# Reading a helical ribosomal protein through its binder, one substitution at a time

The surface in question is a long stripe along a helical protein, greasy down the middle and studded with positive charge. The protein is the small ribosomal subunit protein bS20 from a Planctomycetota bacterium, which in the ribosome sits against RNA. The binder is a 79-residue minibinder that lays two of its three helices, helix 1 and helix 3, along that stripe. Everything here, structures and verdicts alike, is computed, and no experiment stands behind it.

Target sequence: MTHRPTSAKSLRQNIKRRAGNRTAISRLRTQLKKFAKATEAGNTAAAREELRITVKALDQAAAKSLIKKGTVSRYKSRLTKRLNKLSGAGKETSKAAE

Starting binder sequence: SSKEAQALVIAAQAMVSAYEILVEAKSSGSKKEIKRSYRILKKMKRNIKKIAKTKGLPQEYVDIGIDFLDIAMESLKNQ

The two are predicted to dock like this:
Amino acid sequence: MTHRPTSAKSLRQNIKRRAGNRTAISRLRTQLKKFAKATEAGNTAAAREELRITVKALDQAAAKSLIKKGTVSRYKSRLTKRLNKLSGAGKETSKAAE
Amino acid sequence: SSKEAQALVIAAQAMVSAYEILVEAKSSGSKKEIKRSYRILKKMKRNIKKIAKTKGLPQEYVDIGIDFLDIAMESLKNQ
Repeated sequence: MTHRPTSAKSLRQNIKRRAGNRTAISRLRTQLKKFAKATEAGNTAAAREELRITVKALDQAAAKSLIKKGTVSRYKSRLTKRLNKLSGAGKETSKAAE
Repeated sequence: SSKEAQALVIAAQAMVSAYEILVEAKSSGSKKEIKRSYRILKKMKRNIKKIAKTKGLPQEYVDIGIDFLDIAMESLKNQ
């Protein structure tokens, strides 16, 4: 049952890091699933809230240095614009009414 | 609308998939895995563009997902 540890400390740190990342991915997946449900049901307010939580999770990923902060910042700005258009502009709803 | 909702769902799914692929690739420390992950992200980007064009999905929503794919690909390139 002998296992050749390739640096037990490094291996433990890798396992711990992977567990934390998997938890973050699972949370993100759950929020996106709720977002998809709300969007398909036509509940724009709920969809907006779920997407806001998703953006917060992306900030946490940036803090873990998985993505550079400058890049995430630009992406968040664009995401915020699209979110505002989805929930706030209401142009599609006005158009559909007449 | 339904197309707007569909586009945003596709974008969100692309974001989750790209994030997962990025995390796995960086954790591996393997040049081979990083190269494979880059190719997977590139193929995802092409597929999403094709689906959006075929279904007439609003580009500004689809772009959320595409931009995130580009961010992930750029992150792998600068390893």

On the target, the stripe runs through Ile25, Leu28, Leu32, Phe35, Ala36 and Thr39, then across to Leu58, Ile67, Tyr75, Arg78, Leu79, Arg82 and Leu86. Binder helix 1 covers the first group, with Leu8, Val9, Ala12, Val16 and Tyr19 among its contacts. Binder helix 3 covers much of the second, using Tyr61, Ile64, Asp67, Phe68 and Ile71. Each variant below changes one binder residue and is compared with the reference, the best design so far, which at first is the starting binder.

## 1. D67Y

Does the D67Y variant gain or lose affinity for the target? It is predicted to lose affinity, so the reference stays as it is. In the reference, the binder's Asp67, on helix 3, lies against the target's Tyr75 and Arg78 and forms a salt bridge with Arg78. With tyrosine there, the model does not settle on a pose it trusts, so the new contacts are unknown. The likely cost is the negative charge: tyrosine can offer an aromatic ring, but it cannot replace the ion pair with arginine.

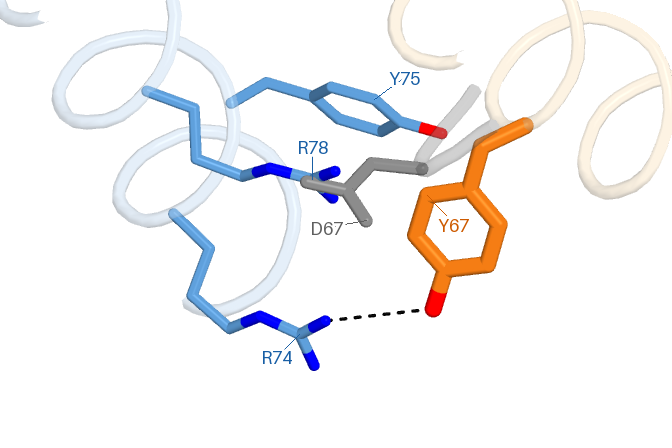
Close-up of D67Y near the target's Arg74, Tyr75 and Arg78, with the old side chain in gray, the new one in orange and the target's residues in blue. Throughout, dashed lines are the polar contacts of just the one model drawn; a bond that most other predictions lack is treated as absent in the text.

## 2. D67R

Does D67R favour binding or disfavour it? The prediction is that it disfavours it, and Asp67 remains in the reference. This is the same helix 3 position, where aspartate pairs with the target's Arg78. Arginine reverses the charge, and again no trustworthy pose emerges. A plausible reason is repulsion, since a positive side chain now faces a positive patch of the target.

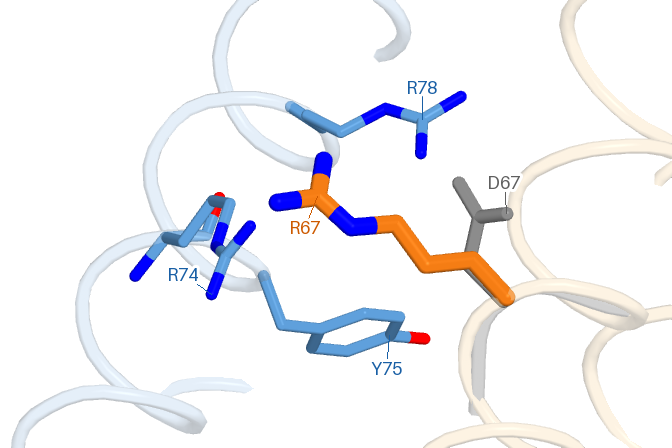
Close-up of D67R, laid onto the earlier design's pose, near the target's Arg74, Tyr75 and Arg78.

## 3. Y19K

Is the Y19K variant an improvement over the reference? No, it is a predicted step backward, and Tyr19 is kept. Tyr19 sits on binder helix 1, where its ring packs against the target's Ile25, Ala61 and Leu66. Lysine leaves the model without a dependable pose, so what it touches can't be read. The probable trouble is polarity: a charged side chain is a poor substitute for an aromatic ring among such greasy neighbours.

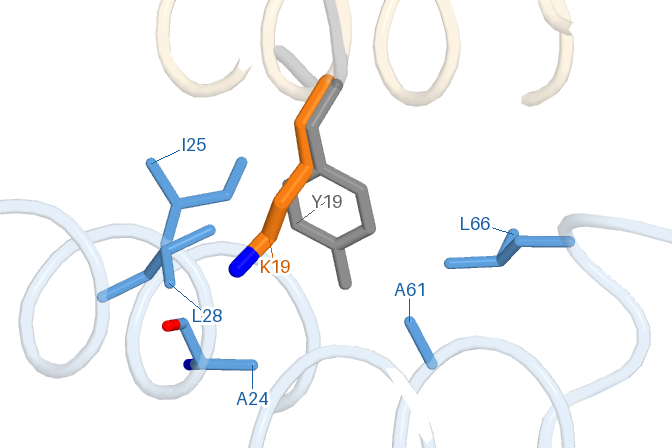
Close-up of Y19K, laid onto the earlier design's pose, near the target's Ala24, Ile25, Leu28, Ala61 and Leu66.

## 4. F68W

Is binding lower or higher after F68W? Neither; it is predicted to be essentially the same, and the reference keeps its phenylalanine. On binder helix 3, Phe68 packs against the target's Leu58, Ile67 and Tyr75. Tryptophan holds on to Ile67 and Tyr75 but gives up Leu58. Both side chains are large, aromatic and mostly hydrophobic, which probably explains why the exchange comes out so even.

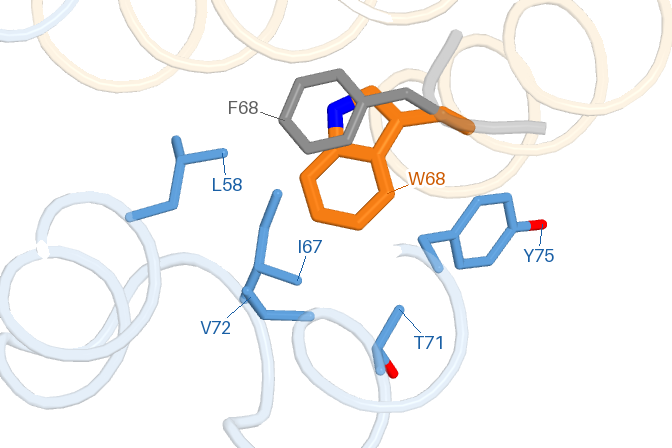
Close-up of F68W near the target's Leu58, Ile67, Thr71, Val72 and Tyr75.

## 5. Y19F

What would you expect Y19F to do to the strength of binding? Probably strengthen it: the variant is predicted to bind better, and it becomes the new reference. The substitution removes only tyrosine's hydroxyl, yet the modelled pose shifts. Where Tyr19 met the target's Ile25, Ala61 and Leu66, Phe19 packs against Ile25, Leu28, Arg29 and Leu32.

The rest of helix 1 resettles too. The binder's Leu8 picks up Thr39, Ala12 picks up Ala36 and Met15 picks up Leu32, while Ala5 leaves Thr39, Met15 leaves Leu58 and Val16 leaves Leu28. Losing a polar group that would otherwise be buried against hydrophobic residues is a reasonable explanation, though the shift makes it hard to credit the ring alone.

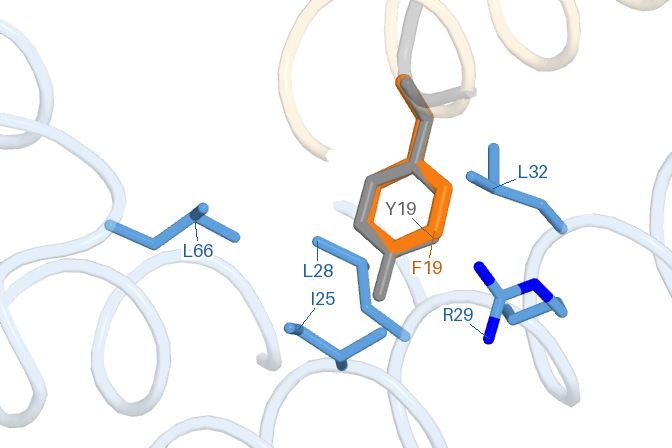
Close-up of Y19F, with the old binder laid onto the new pose, near the target's Ile25, Leu28, Arg29, Leu32 and Leu66.

## 6. I64Y

Does the I64Y variant gain or lose affinity? It is predicted to lose a great deal, and Ile64 stays. In the reference, this helix 3 residue packs against the target's Leu51, Leu79 and Arg82. The tyrosine version yields no pose worth trusting. Tyrosine is much bulkier than isoleucine and carries a polar hydroxyl, so it may simply not fit where a compact greasy side chain did.

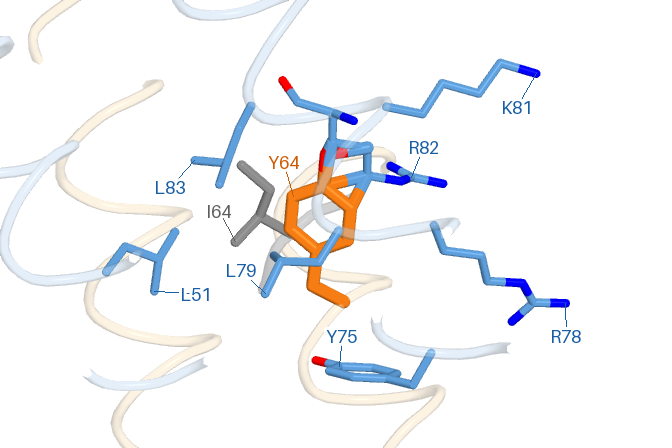
Close-up of I64Y near the target's Leu51, Tyr75, Arg78, Leu79, Lys81, Arg82 and Leu83.

## 7. V9S

Does V9S favour binding or disfavour it? It is predicted to favour it, and serine at position 9 joins Phe19 in the reference. Val9, on helix 1, packs against the target's Thr39; Ser9 makes only slight contact with it. Elsewhere, the binder's Ile71 loses its packing on Thr71, and Glu74 loses a hydrogen bond to Tyr75.

On contacts alone this looks like a loss, so they don't explain the gain. One tentative reading is that a small polar side chain is more at ease than valine beside a threonine.

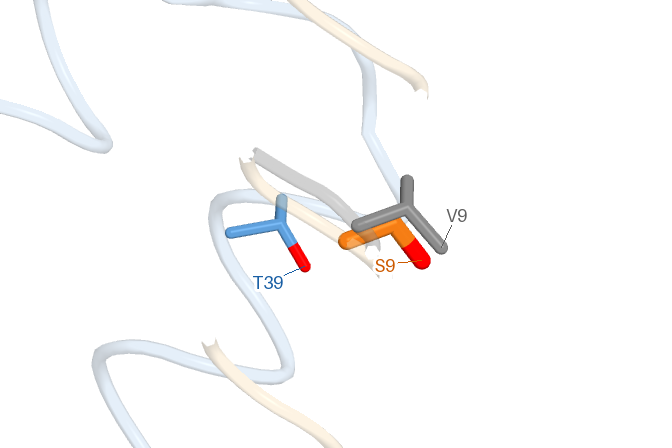
Close-up of V9S near the target's Thr39.

## 8. I71T

Is the I71T variant an improvement over the reference? No, the prediction is a large step backward, and Ile71 is retained. Near the end of binder helix 3, Ile71 packs against the target's Ile67 and Tyr75. Once threonine replaces it, the model loses confidence in the pose. Threonine is smaller and more polar than isoleucine, so a weaker hydrophobic contact is the likely cause.

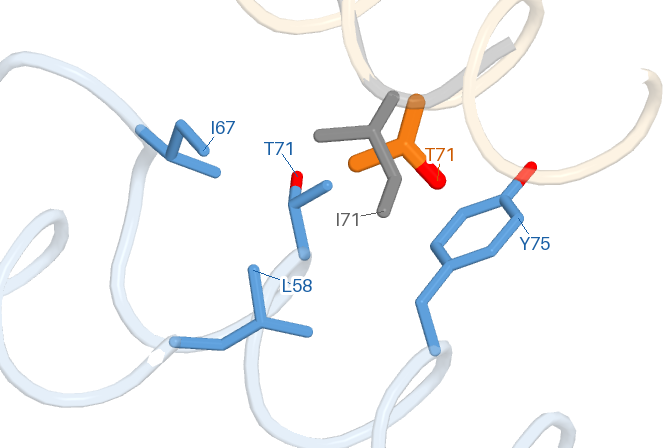
Close-up of I71T, laid onto the earlier design's pose, near the target's Leu58, Ile67, Thr71 and Tyr75.

## 9. F19D

Is binding lower or higher after F19D? Much lower, by prediction, and Phe19 stays. By now Phe19 packs against the target's Ile25, Leu28, Arg29, Leu32 and Leu66. With aspartate, no reliable pose is found. An arginine is close by, which might seem to invite a negative charge, but most of the neighbours are hydrophobic, and a short charged side chain probably can't make up for the missing ring.

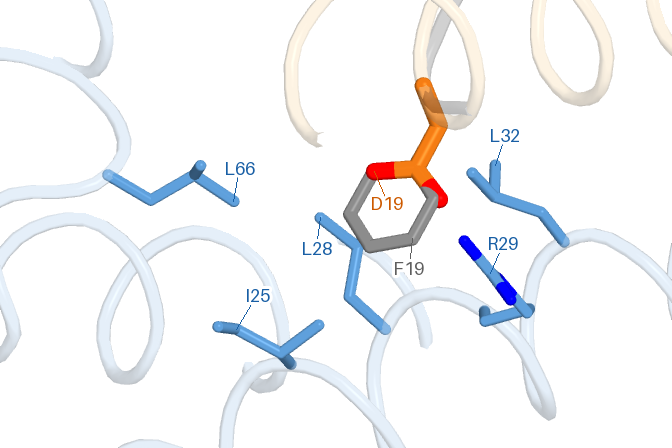
Close-up of F19D near the target's Ile25, Leu28, Arg29, Leu32 and Leu66.

## 10. S9A

What would you expect S9A to do to the strength of binding? Probably weaken it: the variant is predicted to bind less well, and Ser9 remains. Serine and alanine both graze the target's Thr39 and little else, and the alanine version even regains the hydrogen bond between the binder's Glu74 and the target's Tyr75. The contacts therefore don't account for the drop. What the substitution removes is a hydroxyl, so a mild preference for polarity here is possible, but no more than that.

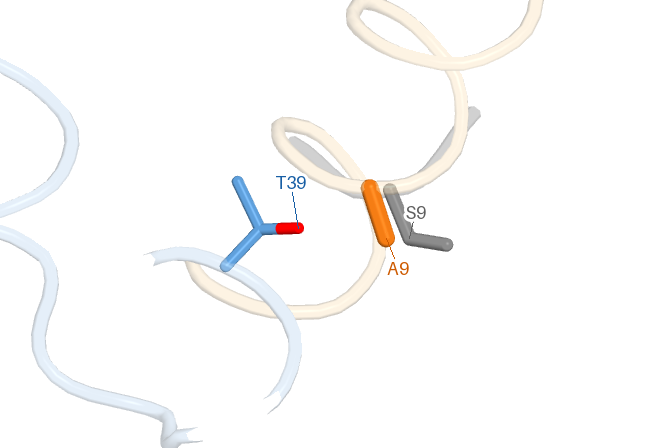
Close-up of S9A near the target's Thr39.

## 11. F68E

Does the F68E variant gain or lose affinity? It is predicted to lose much of it, and Phe68 is kept. In the current reference, Phe68 packs against the target's Leu58 and Leu79. Glutamate leaves the model with no pose it can stand behind. Setting a negative charge among leucines, in place of an aromatic ring, is the likely problem. Tryptophan, which stays aromatic, was tolerated at this same position.

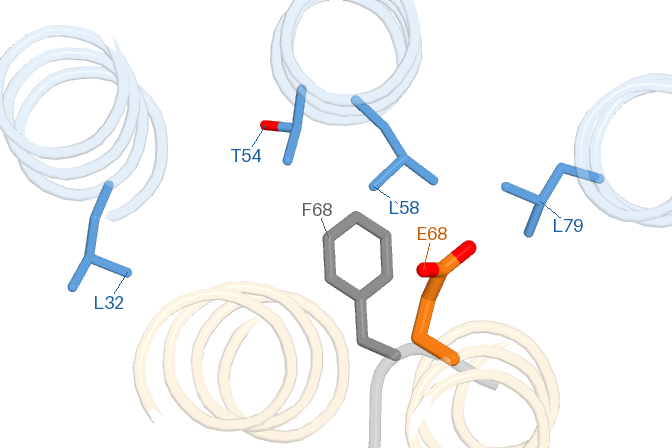
Close-up of F68E near the target's Leu32, Thr54, Leu58 and Leu79.

## 12. F19V

Does F19V favour binding or disfavour it? It is predicted to disfavour it, so the reference keeps Phe19. Here the pose can be read. Valine still packs against the target's Leu28 and Leu32 but no longer reaches Ile25, Arg29 or Leu66. Valine is hydrophobic, so polarity isn't the issue; its smaller size probably is.

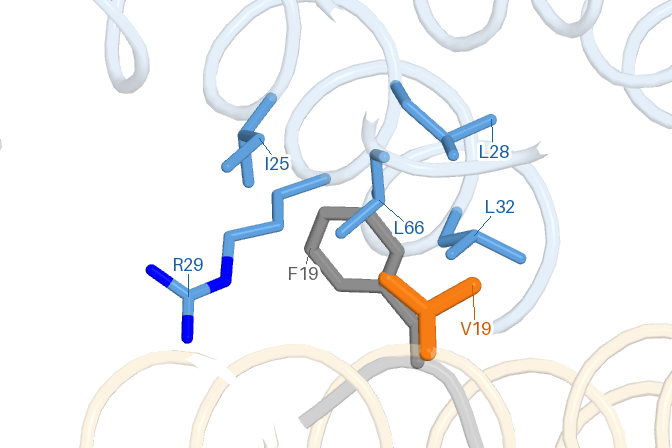
Close-up of F19V near the target's Ile25, Leu28, Arg29, Leu32 and Leu66.

## 13. I40K

Is the I40K variant an improvement over the reference? No, it is predicted to be far worse, and Ile40 stays. This residue is on binder helix 2, and neither isoleucine nor lysine has a steady contact with the target. The changes appear elsewhere: the binder's Leu8 loses Thr39, Leu22 loses Leu66 and Asp67 loses Leu79, while Ile71 gains Thr71.

Nothing at the site itself explains so large a drop. Perhaps Ile40 helps hold the binder's own helices together, and a charge there disturbs them, but the contacts can't confirm it.

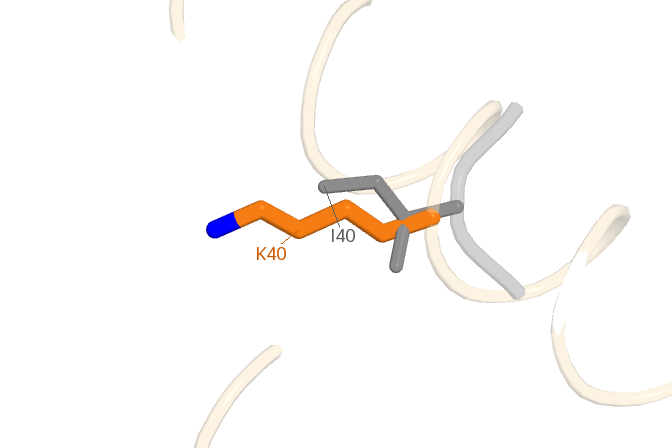
Close-up of I40K, where no target residue is close enough to be drawn.

## 14. E60Y

Is binding lower or higher after E60Y? Lower, according to the prediction, and Glu60 is retained. Glu60, on binder helix 3, forms a salt bridge with the target's Arg82 and packs against Leu86. Tyrosine keeps the Leu86 contact but loses the ion pair.

There are gains at a distance. The binder's Glu4 packs on Thr44 and forms a salt bridge with Arg48, and Glu74 hydrogen-bonds to Tyr75. They evidently don't compensate, and the lost charge pairing with Arg82 is the likeliest reason.

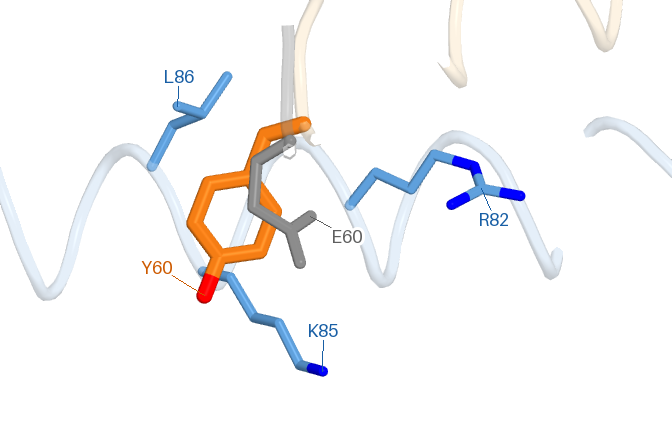
Close-up of E60Y near the target's Arg82, Lys85 and Leu86.

## 15. Y61G

What would you expect Y61G to do to the strength of binding? Probably nothing: the two are predicted to be on a par, and the reference keeps Tyr61. That is surprising, because Tyr61 packs against the target's Arg48 and Leu86 and hydrogen-bonds to Arg48, whereas glycine has no side chain and only brushes Leu86.

Other contacts reshuffle. The binder's Glu4 gains Leu86, Phe68 trades Leu58 and Leu79 for Leu32, Ile71 gains Thr71 and Leu22 loses Ile67. These shifts may offset the missing ring, but the contacts don't settle it.

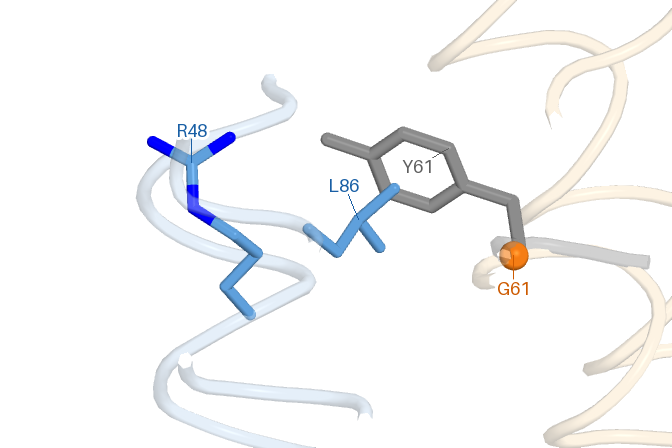
Close-up of Y61G near the target's Arg48 and Leu86.

## 16. I71M

Does the I71M variant gain or lose affinity? It is predicted to gain affinity, and it becomes the new reference. Ile71 packs against the target's Ile67 and Tyr75; Met71 keeps both and adds Leu58. Around it, the binder's Tyr61 gains Thr44, Phe68 gains Leu32 and Glu74 gains a hydrogen bond to Tyr75, while Leu8 loses Thr39, Met15 loses Leu51 and Asp67 loses Tyr75. Methionine is longer than isoleucine and still hydrophobic, which probably lets it cover more of the greasy surface.

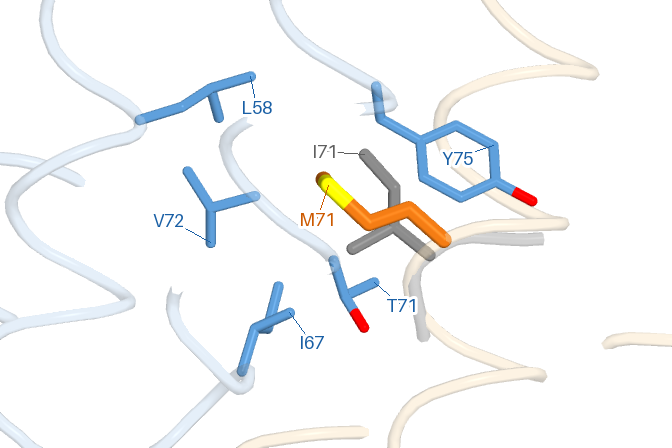
Close-up of I71M near the target's Leu58, Ile67, Thr71, Val72 and Tyr75.

## The design that comes out

The best design overall carries Y19F, V9S and I71M together, and it is predicted to bind far better than the starting binder, with a confidently modelled interface.

Final binder sequence: SSKEAQALSIAAQAMVSAFEILVEAKSSGSKKEIKRSYRILKKMKRNIKKIAKTKGLPQEYVDIGIDFLDMAMESLKNQ

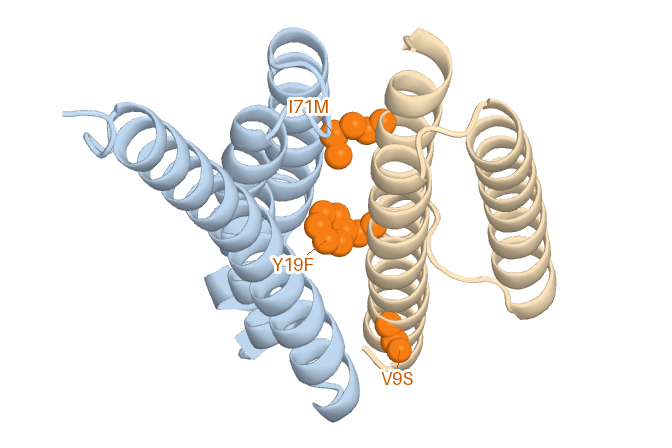
The whole final complex, with the target in pale blue, the binder in pale orange and the side chains that differ from the start shown as orange spheres.

## What this target wants from a binder

The predictions favor a binder that fills the greasy stripe and answers the positive charges beside it. Position 19 matters most clearly on helix 1. It wants a full-sized, purely hydrophobic aromatic ring against Ile25, Leu28, Leu32 and Leu66: phenylalanine beats tyrosine, valine falls short, and lysine and aspartate are to be avoided.

On helix 3, position 68 also wants an aromatic, with phenylalanine and tryptophan about equal and glutamate strongly disfavoured. Position 71 wants a hydrophobic side chain with reach, methionine over isoleucine, and not threonine. Position 64 does well with isoleucine against Leu51 and Leu79, and poorly with tyrosine.

Along the basic edge, negative charge pays. Asp67 outperforms both tyrosine and arginine, and in the final model it pairs with Arg82 rather than Arg78. Glu60 outperforms tyrosine. Glu20, which pairs with Arg29, fits the same pattern but was never varied.

Some lessons are softer. Serine is preferred at position 9 over valine and alanine, for reasons the contacts don't show. Tyr61 looks important in the model, yet glycine does about as well. And Ile40, away from the target, is a reminder to leave hydrophobic residues outside the interface alone unless there is good reason to think they are spare.